Student: What is the starting design, and how does it sit on its target?

The target, an RCK N-terminal domain-containing protein from Halobellus: MTDTHILVLGGGQIGRRLAEDLTDHPATGDVGFVDGSETAVESAGSNGVTATHAPVTDTDSTAVETARNADVVVLTGDNDGMNLLLAQRVRLRDADIDLVVLVNDPRNREAFDELDVDTVCVAETTAAALDVRISALTTPEENADPIEDSPTRGAVSESSDRSTDRMVR

The starting design, a 70-residue minibinder: HLLRALELQLRVADPDDRKRVRAAVLAFLMYYFGYFYDEARPAVDEFFAQNSVRRLRENPEALLEFVRRQ

The predicted pose of the binder on its target:
Amino acid sequence: MTDTHILVLGGGQIGRRLAEDLTDHPATGDVGFVDGSETAVESAGSNGVTATHAPVTDTDSTAVETARNADVVVLTGDNDGMNLLLAQRVRLRDADIDLVVLVNDPRNREAFDELDVDTVCVAETTAAALDVRISALTTPEENADPIEDSPTRGAVSESSDRSTDRMVR
Amino acid sequence: HLLRALELQLRVADPDDRKRVRAAVLAFLMYYFGYFYDEARPAVDEFFAQNSVRRLRENPEALLEFVRRQ
């Protein structure tokens, strides 16, 4: 049994929410959060997260120094270039740490392919979630319905062909 | 100075670690110059085809001049 120590870097309210949710996992050890938003840090701290208010940038040492004690580091910032800079600095200090990085713009996705990191593409994930919600609103179950394209709609009550028609209305 | 951060990355890299230095230059252009990866990559790849990390550690001005031209 090992407790996993996770550090969330940046992301404001997104990073706060992730850090708080992670404290609910049974195998998770301490959850840390470093963010430039005082409000996000205070809220996370009130909910059991070890939160530090500091800039999450390449010119401030707090984020990278805090990462020294983590097993997993999650970069949730809204700028892909800064996420890439920080990922490189964390990896430079610890070859074995697990890094998970948000990619905010799909044009930047390939920049991370050569690093040893896991990525989550915000645009793809968000679009997929919205698509599911919109599709549920615009595609009633009629499309799972009957076999035959009826020449005229609906007048057939012969009932001999409700068979295995996956096209449903 | 803006370029000082990039010079530091070059100083701490292994002489044969082109991958890391290239990634640092790309990230620098993406953040500080506002480039998308696909905008920065061709010029960066061409530059590193002509310049090894070992040579750049010996002459960091070549890297700084490259960045300034972008």

Tutor: The structures, and every gain, loss or tie, are computed rather than measured. The binder lays its second helix across the target's helical stretch from Asp80 to Leu92, with Ala27, Met30 and Tyr31 against it and Arg22 pairing with the target's Glu114. Just beyond, binder residues Phe36 to Glu39 meet the target around Arg107 and Asn108.

Student: How would you describe the impact of Y37S on binding?

Tutor: Strongly negative, most likely. Tyr37, in the binder's third helix, rests against the target's Asn108, Glu110 and Ala111, with a backbone hydrogen bond to Asn108. With serine, no reliable pose emerges, which suggests the broad ring is an anchor.

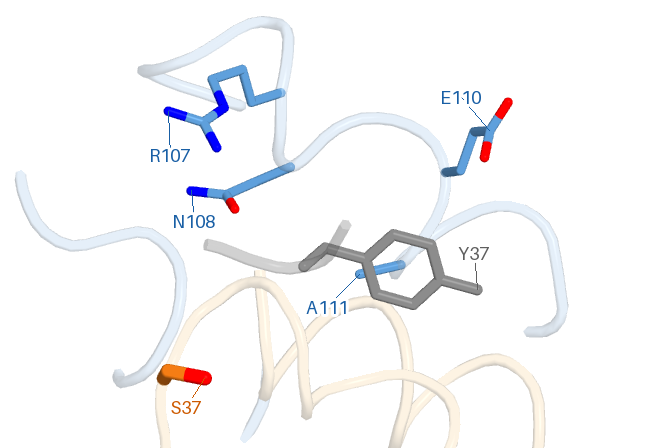
Y37S overlaid on the earlier pose beside target Asn108, Glu110 and Ala111, with the old side chain gray, the new one orange and target residues blue. In every panel, a dashed line is a polar contact in that particular model; the discussion ignores those that don't recur across predictions.

Student: Does binding survive Y31Q intact?

Tutor: No, it is predicted to weaken. Tyr31, in the second helix, covers the target's Asn79, Gly81, Met82 and Leu85. Glutamine reaches the same patch and hydrogen-bonds to Asn79 and the Met82 backbone, but those bonds apparently cannot replace a ring on this largely nonpolar surface.

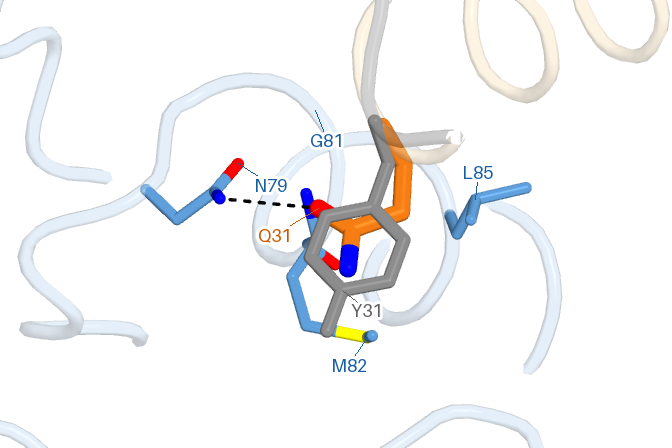
Y31Q with target Asn79, Gly81, Met82 and Leu85.

Student: Does R22A make this a better binder?

Tutor: No, a far worse one, by prediction. Arg22 reaches from the second helix to form a salt bridge with the target's Glu114. Alanine has neither the length nor the charge, and the binder's placement becomes uncertain.

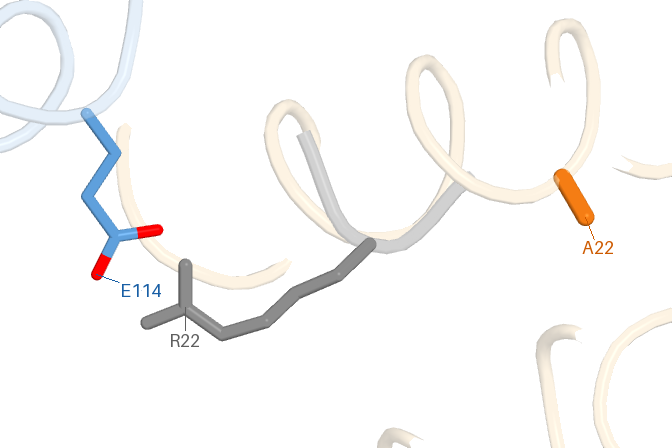
R22A overlaid on the earlier pose near target Glu114.

Student: What is the impact of A27G?

Tutor: Strongly positive, most likely, and it becomes the incumbent. Ala27 presses on the target's Leu84 and Leu85, while glycine only grazes them and Gly81. The binder's Ala23 loses a backbone hydrogen bond to Gln88 and Met30 leaves Leu84, but Gln9, Arg20 and Ala23 now reach the target's Arg89, Arg91 and Leu84, respectively. Glycine usually destabilizes a helix, yet here removing a methyl may let the helices nest better.

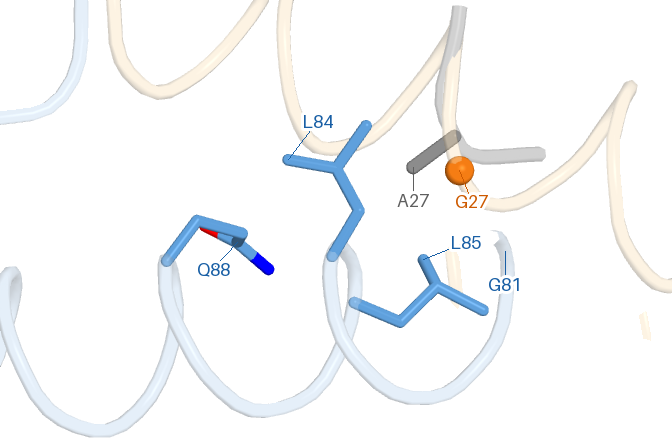
A27G with target Gly81, Leu84, Leu85 and Gln88.

Student: Does binding survive F36I intact?

Tutor: Yes, essentially intact in the prediction, so the incumbent stays. Phe36, in the loop after the second helix, touches the target's Asp105 and Arg107. Isoleucine keeps only Arg107, and the binder's Asp38 and Glu39 lose their salt bridges to that arginine. Those contacts seem dispensable, or are offset by Arg20 meeting the target's Leu115.

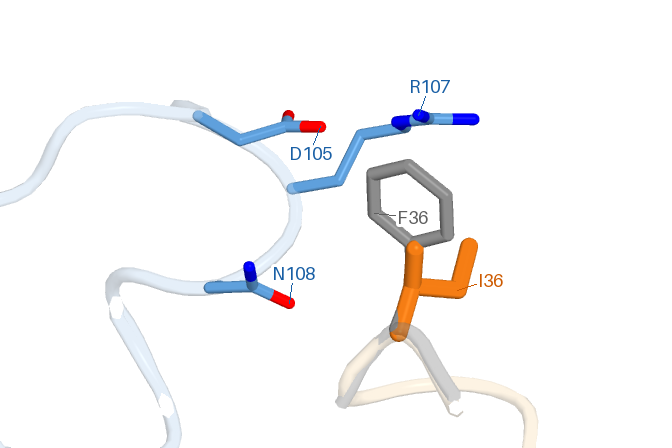
F36I with target Asp105, Arg107 and Asn108.

Student: Does F36L make it a better binder?

Tutor: No, it is expected to be no different. Leucine likewise touches only the target's Arg107, and the same salt bridges go. This loop position apparently needs no aromatic ring.

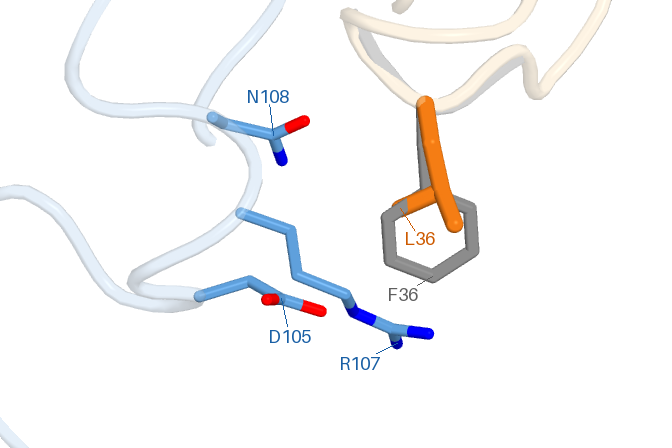
F36L with target Asp105, Arg107 and Asn108.

Student: How would you describe the impact of R22L?

Tutor: Strongly negative, most likely. Leucine offers more bulk than alanine, yet again no dependable pose appears. Neither can pair with the target's Glu114, which points to arginine's charged tip as what matters.

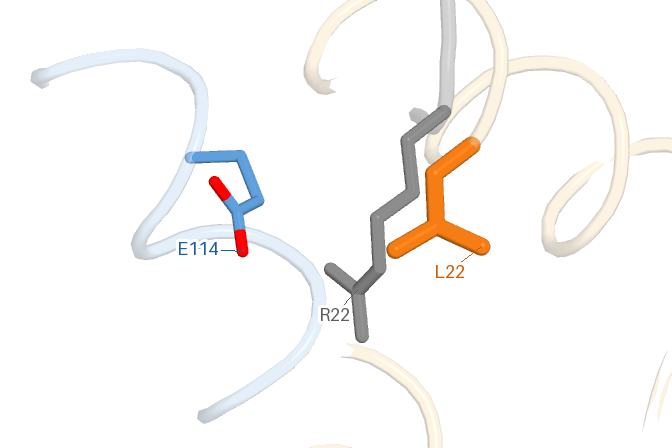
R22L near target Glu114.

Student: Does binding survive F28L intact?

Tutor: No, the modelled binding weakens. Phe28, in the second helix, only brushes the target's Leu85. Leucine sits against it more fully, while the binder's Arg20 loses the target's Arg91. These contacts don't clearly explain the decline.

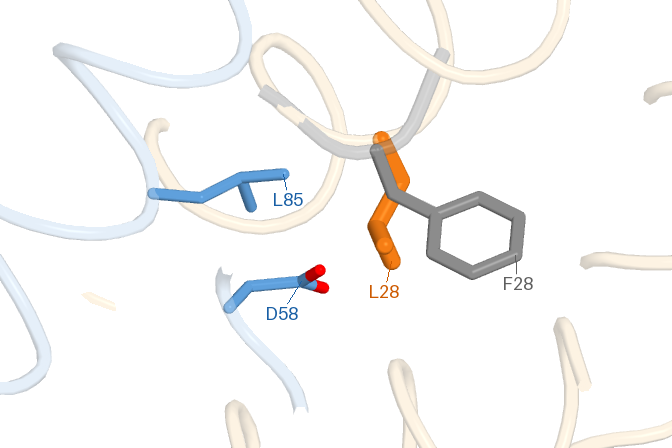
F28L with target Asp58 and Leu85.

Student: Does D17E make it a better binder?

Tutor: No, a worse one is predicted. Neither acid makes a lasting target contact from this loop before the second helix, so the interface offers no explanation.

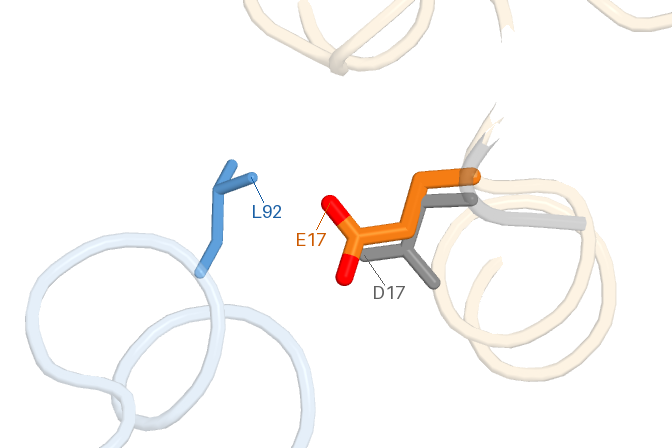
D17E with target Leu92.

Student: What is the impact of G27P?

Tutor: Strongly negative, most likely. Proline fills in against the target's Leu84 and Leu85, and the binder's Gln9, Lys19 and Arg20 lose their contacts with Arg89, Glu114 and Arg91. Its ring probably props the helices apart, and may also distort the binder's helix.

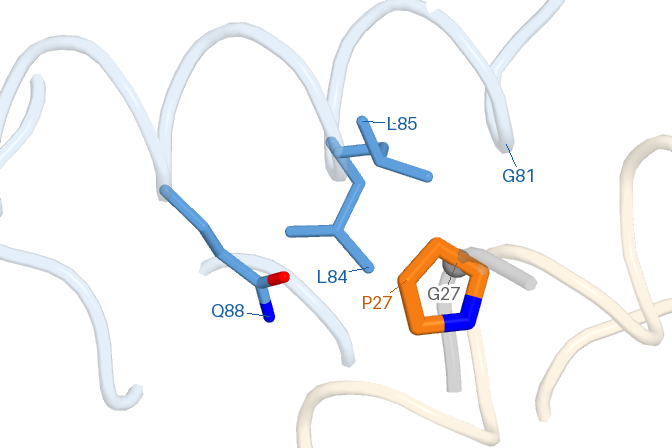
G27P with target Gly81, Leu84, Leu85 and Gln88.

Student: Does binding survive Y31W intact?

Tutor: Yes, with no predicted gain, so Tyr31 stays. Tryptophan covers the same target residues, Asn79, Gly81 and Met82. The binder's Tyr32 lets go of the target's Asp58 and Lys19 of Glu114, while Ala5 and Gln9 pick up Asp58 and Leu92. Either aromatic ring seems to serve.

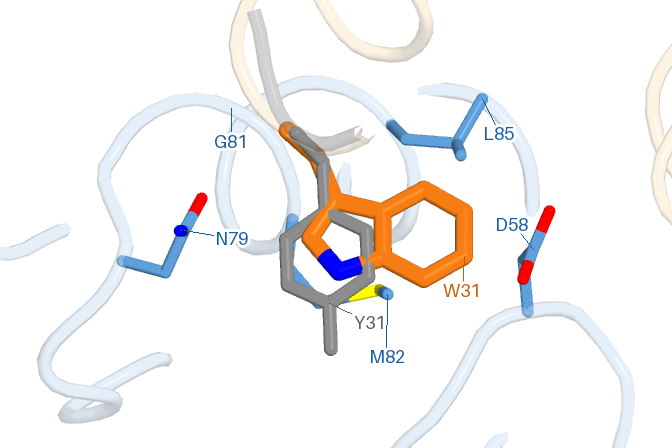
Y31W with target Asp58, Asn79, Gly81, Met82 and Leu85.

Student: Does G27R+Y31M make it a better binder?

Tutor: No, this mutant is predicted to be far worse. Arg27 lies against the target's Leu84 and Leu85 and hydrogen-bonds to Gln88, while Met31 spreads over Asp58, Gly81, Met82 and Leu85. The pose shifts, and the binder's Gln9, Lys19 and Arg20 lose contacts, as with proline. Crowding at 27 is plausible, but the lost ring may contribute too.

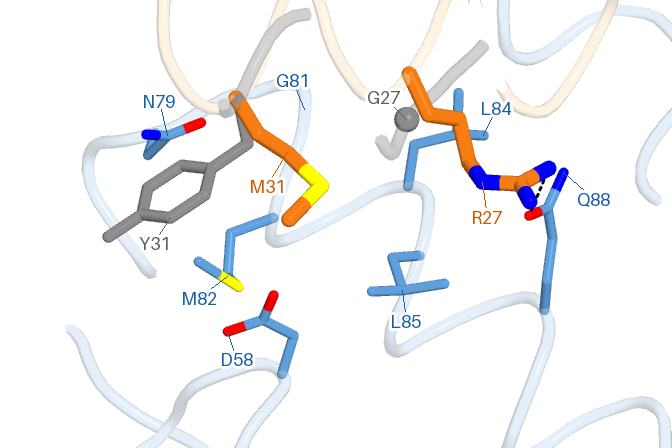
G27R+Y31M with target Asn79, Gly81, Met82, Leu84, Leu85 and Gln88.

Student: How would you describe the impact of K19Y+F36L?

Tutor: Negative, most likely. Tyr19, early in the second helix, touches the target's Glu114 as lysine does, and Leu36 keeps only Arg107. The binder's Asp38 loses its salt bridge and sits near the target's like-charged Glu110. Since F36L alone is neutral, suspicion falls on K19Y, which removes a positive charge beside an acid.

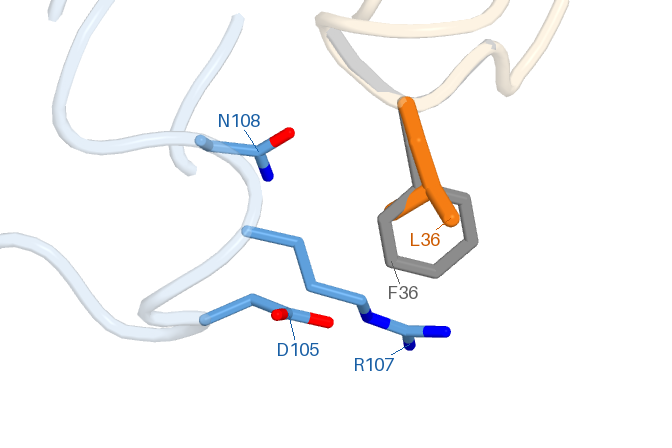
The F36L change with target Asp105, Arg107 and Asn108.

Student: Does binding survive G27I+Y31L intact?

Tutor: No, it is predicted to weaken greatly, with no trustworthy pose. The mutant puts a branched side chain where glycine skims the target's Leu84 and Leu85, and removes the ring covering Gly81 and Met82. Either could be responsible.

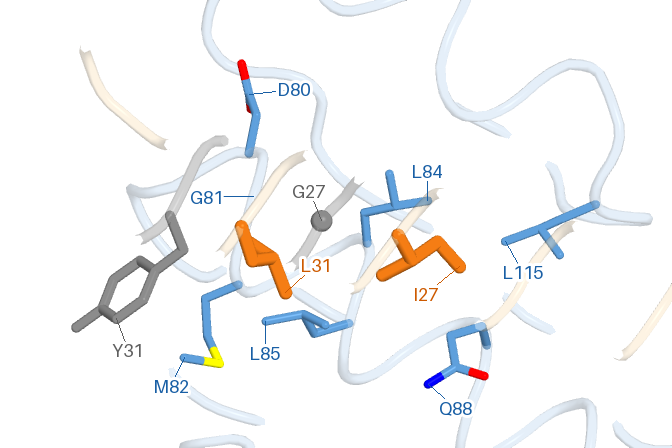
G27I+Y31L overlaid on the earlier pose near target Gly81, Met82, Leu84 and Leu85.

Student: Does R20P+D38A make it a better binder?

Tutor: No, the prediction is about level, and neither change is kept. Arg20, early in the second helix, touches the target's Leu92 and the like-charged Arg91. Proline keeps Leu92 and makes a backbone hydrogen bond to Gln88. In the third helix, Ala38 and Glu39 are left without salt bridges to the target's Arg107. Relief from repulsion might offset that loss.

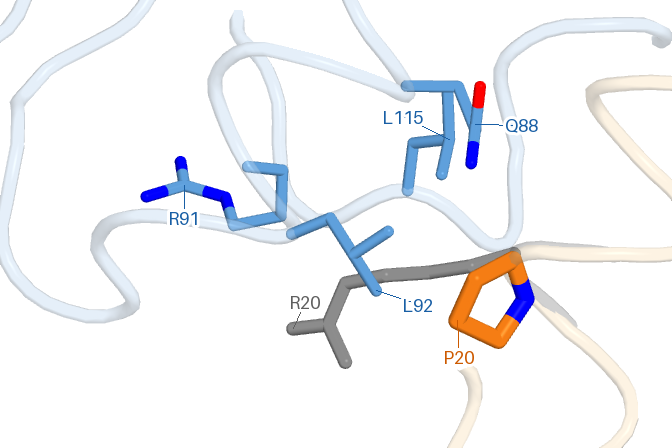
The R20P change with target Gln88, Arg91 and Leu92.

Student: What is the impact of G27A+R54E?

Tutor: Strongly negative, most likely. Position 54, in the fourth helix, stays clear of the target with either residue. Alanine again presses on the target's Leu84 and Leu85, and the contacts gained with glycine disappear. Given A27G's effect alone, the returning methyl is the likely cause.

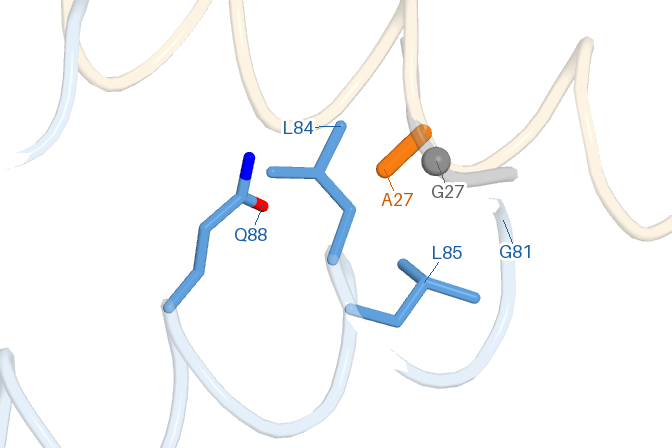
The G27A change with target Gly81, Leu84, Leu85 and Gln88.

Student: Does binding survive A13I+A23I intact?

Tutor: Yes, and it is predicted to improve, making this the incumbent. Ile23, in the second helix, keeps alanine's contacts with the target's Leu84, Gln88 and Leu115 and adds Glu114. Ile13, in a loop, only skims Gln88 and Leu92. The binder's Leu8 and Gln9 also reach the target's Thr59 and Leu85, and Lys19 hydrogen-bonds to the Glu114 backbone. Fuller nonpolar packing may explain the gain, but neither change is tested alone.

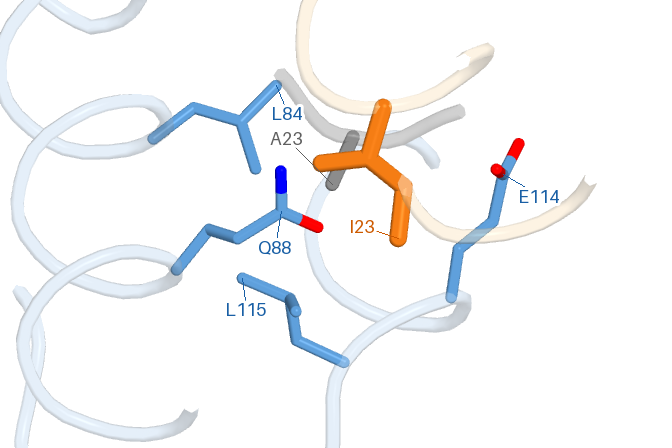
The A23I change with target Leu84, Gln88, Glu114 and Leu115.

Student: Does R20Q make it a better binder?

Tutor: Yes, it is expected to, and it is kept. Glutamine retains arginine's contact with the target's Leu92 and backbone hydrogen bond to Gln88, and adds another bond to Gln88. The binder's Gln9 now hydrogen-bonds to the target's Gln88, Arg89 and Leu85 backbone. A neutral amide plausibly suits this polar, arginine-flanked patch better than another positive charge.

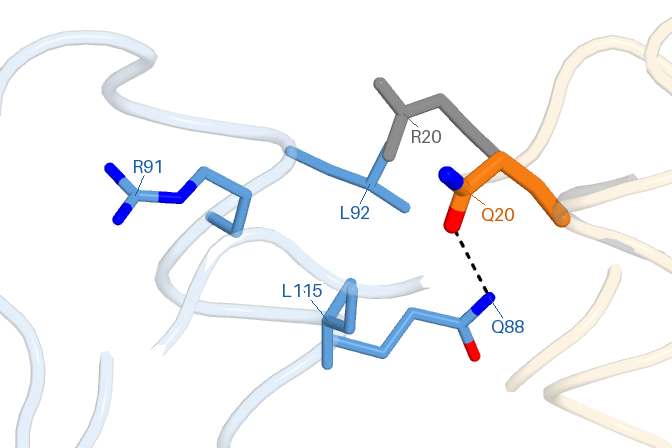
R20Q with target Gln88, Arg91 and Leu92.

Student: Which design is best overall?

Tutor: That last mutant, carrying A13I+R20Q+A23I+A27G. It is predicted to bind far better than the start, with a confidently modelled interface.

Its sequence: HLLRALELQLRVIDPDDRKQVRIAVLGFLMYYFGYFYDEARPAVDEFFAQNSVRRLRENPEALLEFVRRQ

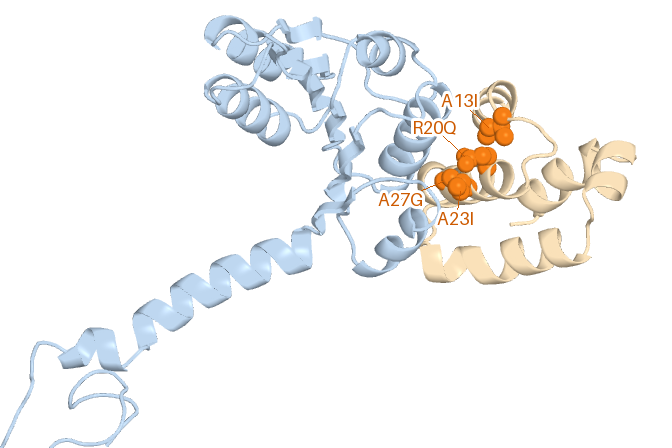
The final complex, with the target pale blue, the binder pale orange and side chains that differ from the start as orange spheres.

Student: What does this target want from a binder?

Tutor: The predictions favor glycine at binder position 27, facing the target's Leu84 and Leu85, an aromatic ring at 31 over Gly81 and Met82, Tyr37 against Asn108 to Ala111, and Arg22 paired with Glu114. They also favor glutamine at 20, joining Gln9 in hydrogen bonds to the target's Gln88, and isoleucines at 13 and 23, taken as a pair. Met30 and Tyr32 add contacts but are untested, while position 36 tolerates isoleucine or leucine, and the salt bridges to the target's Arg107 appear optional.

They argue against any side chain at 27, losing the charge at 22 or the rings at 31 and 37, and probably replacing Lys19. Phe28 and Asp17 also look best left alone, despite making little or no target contact.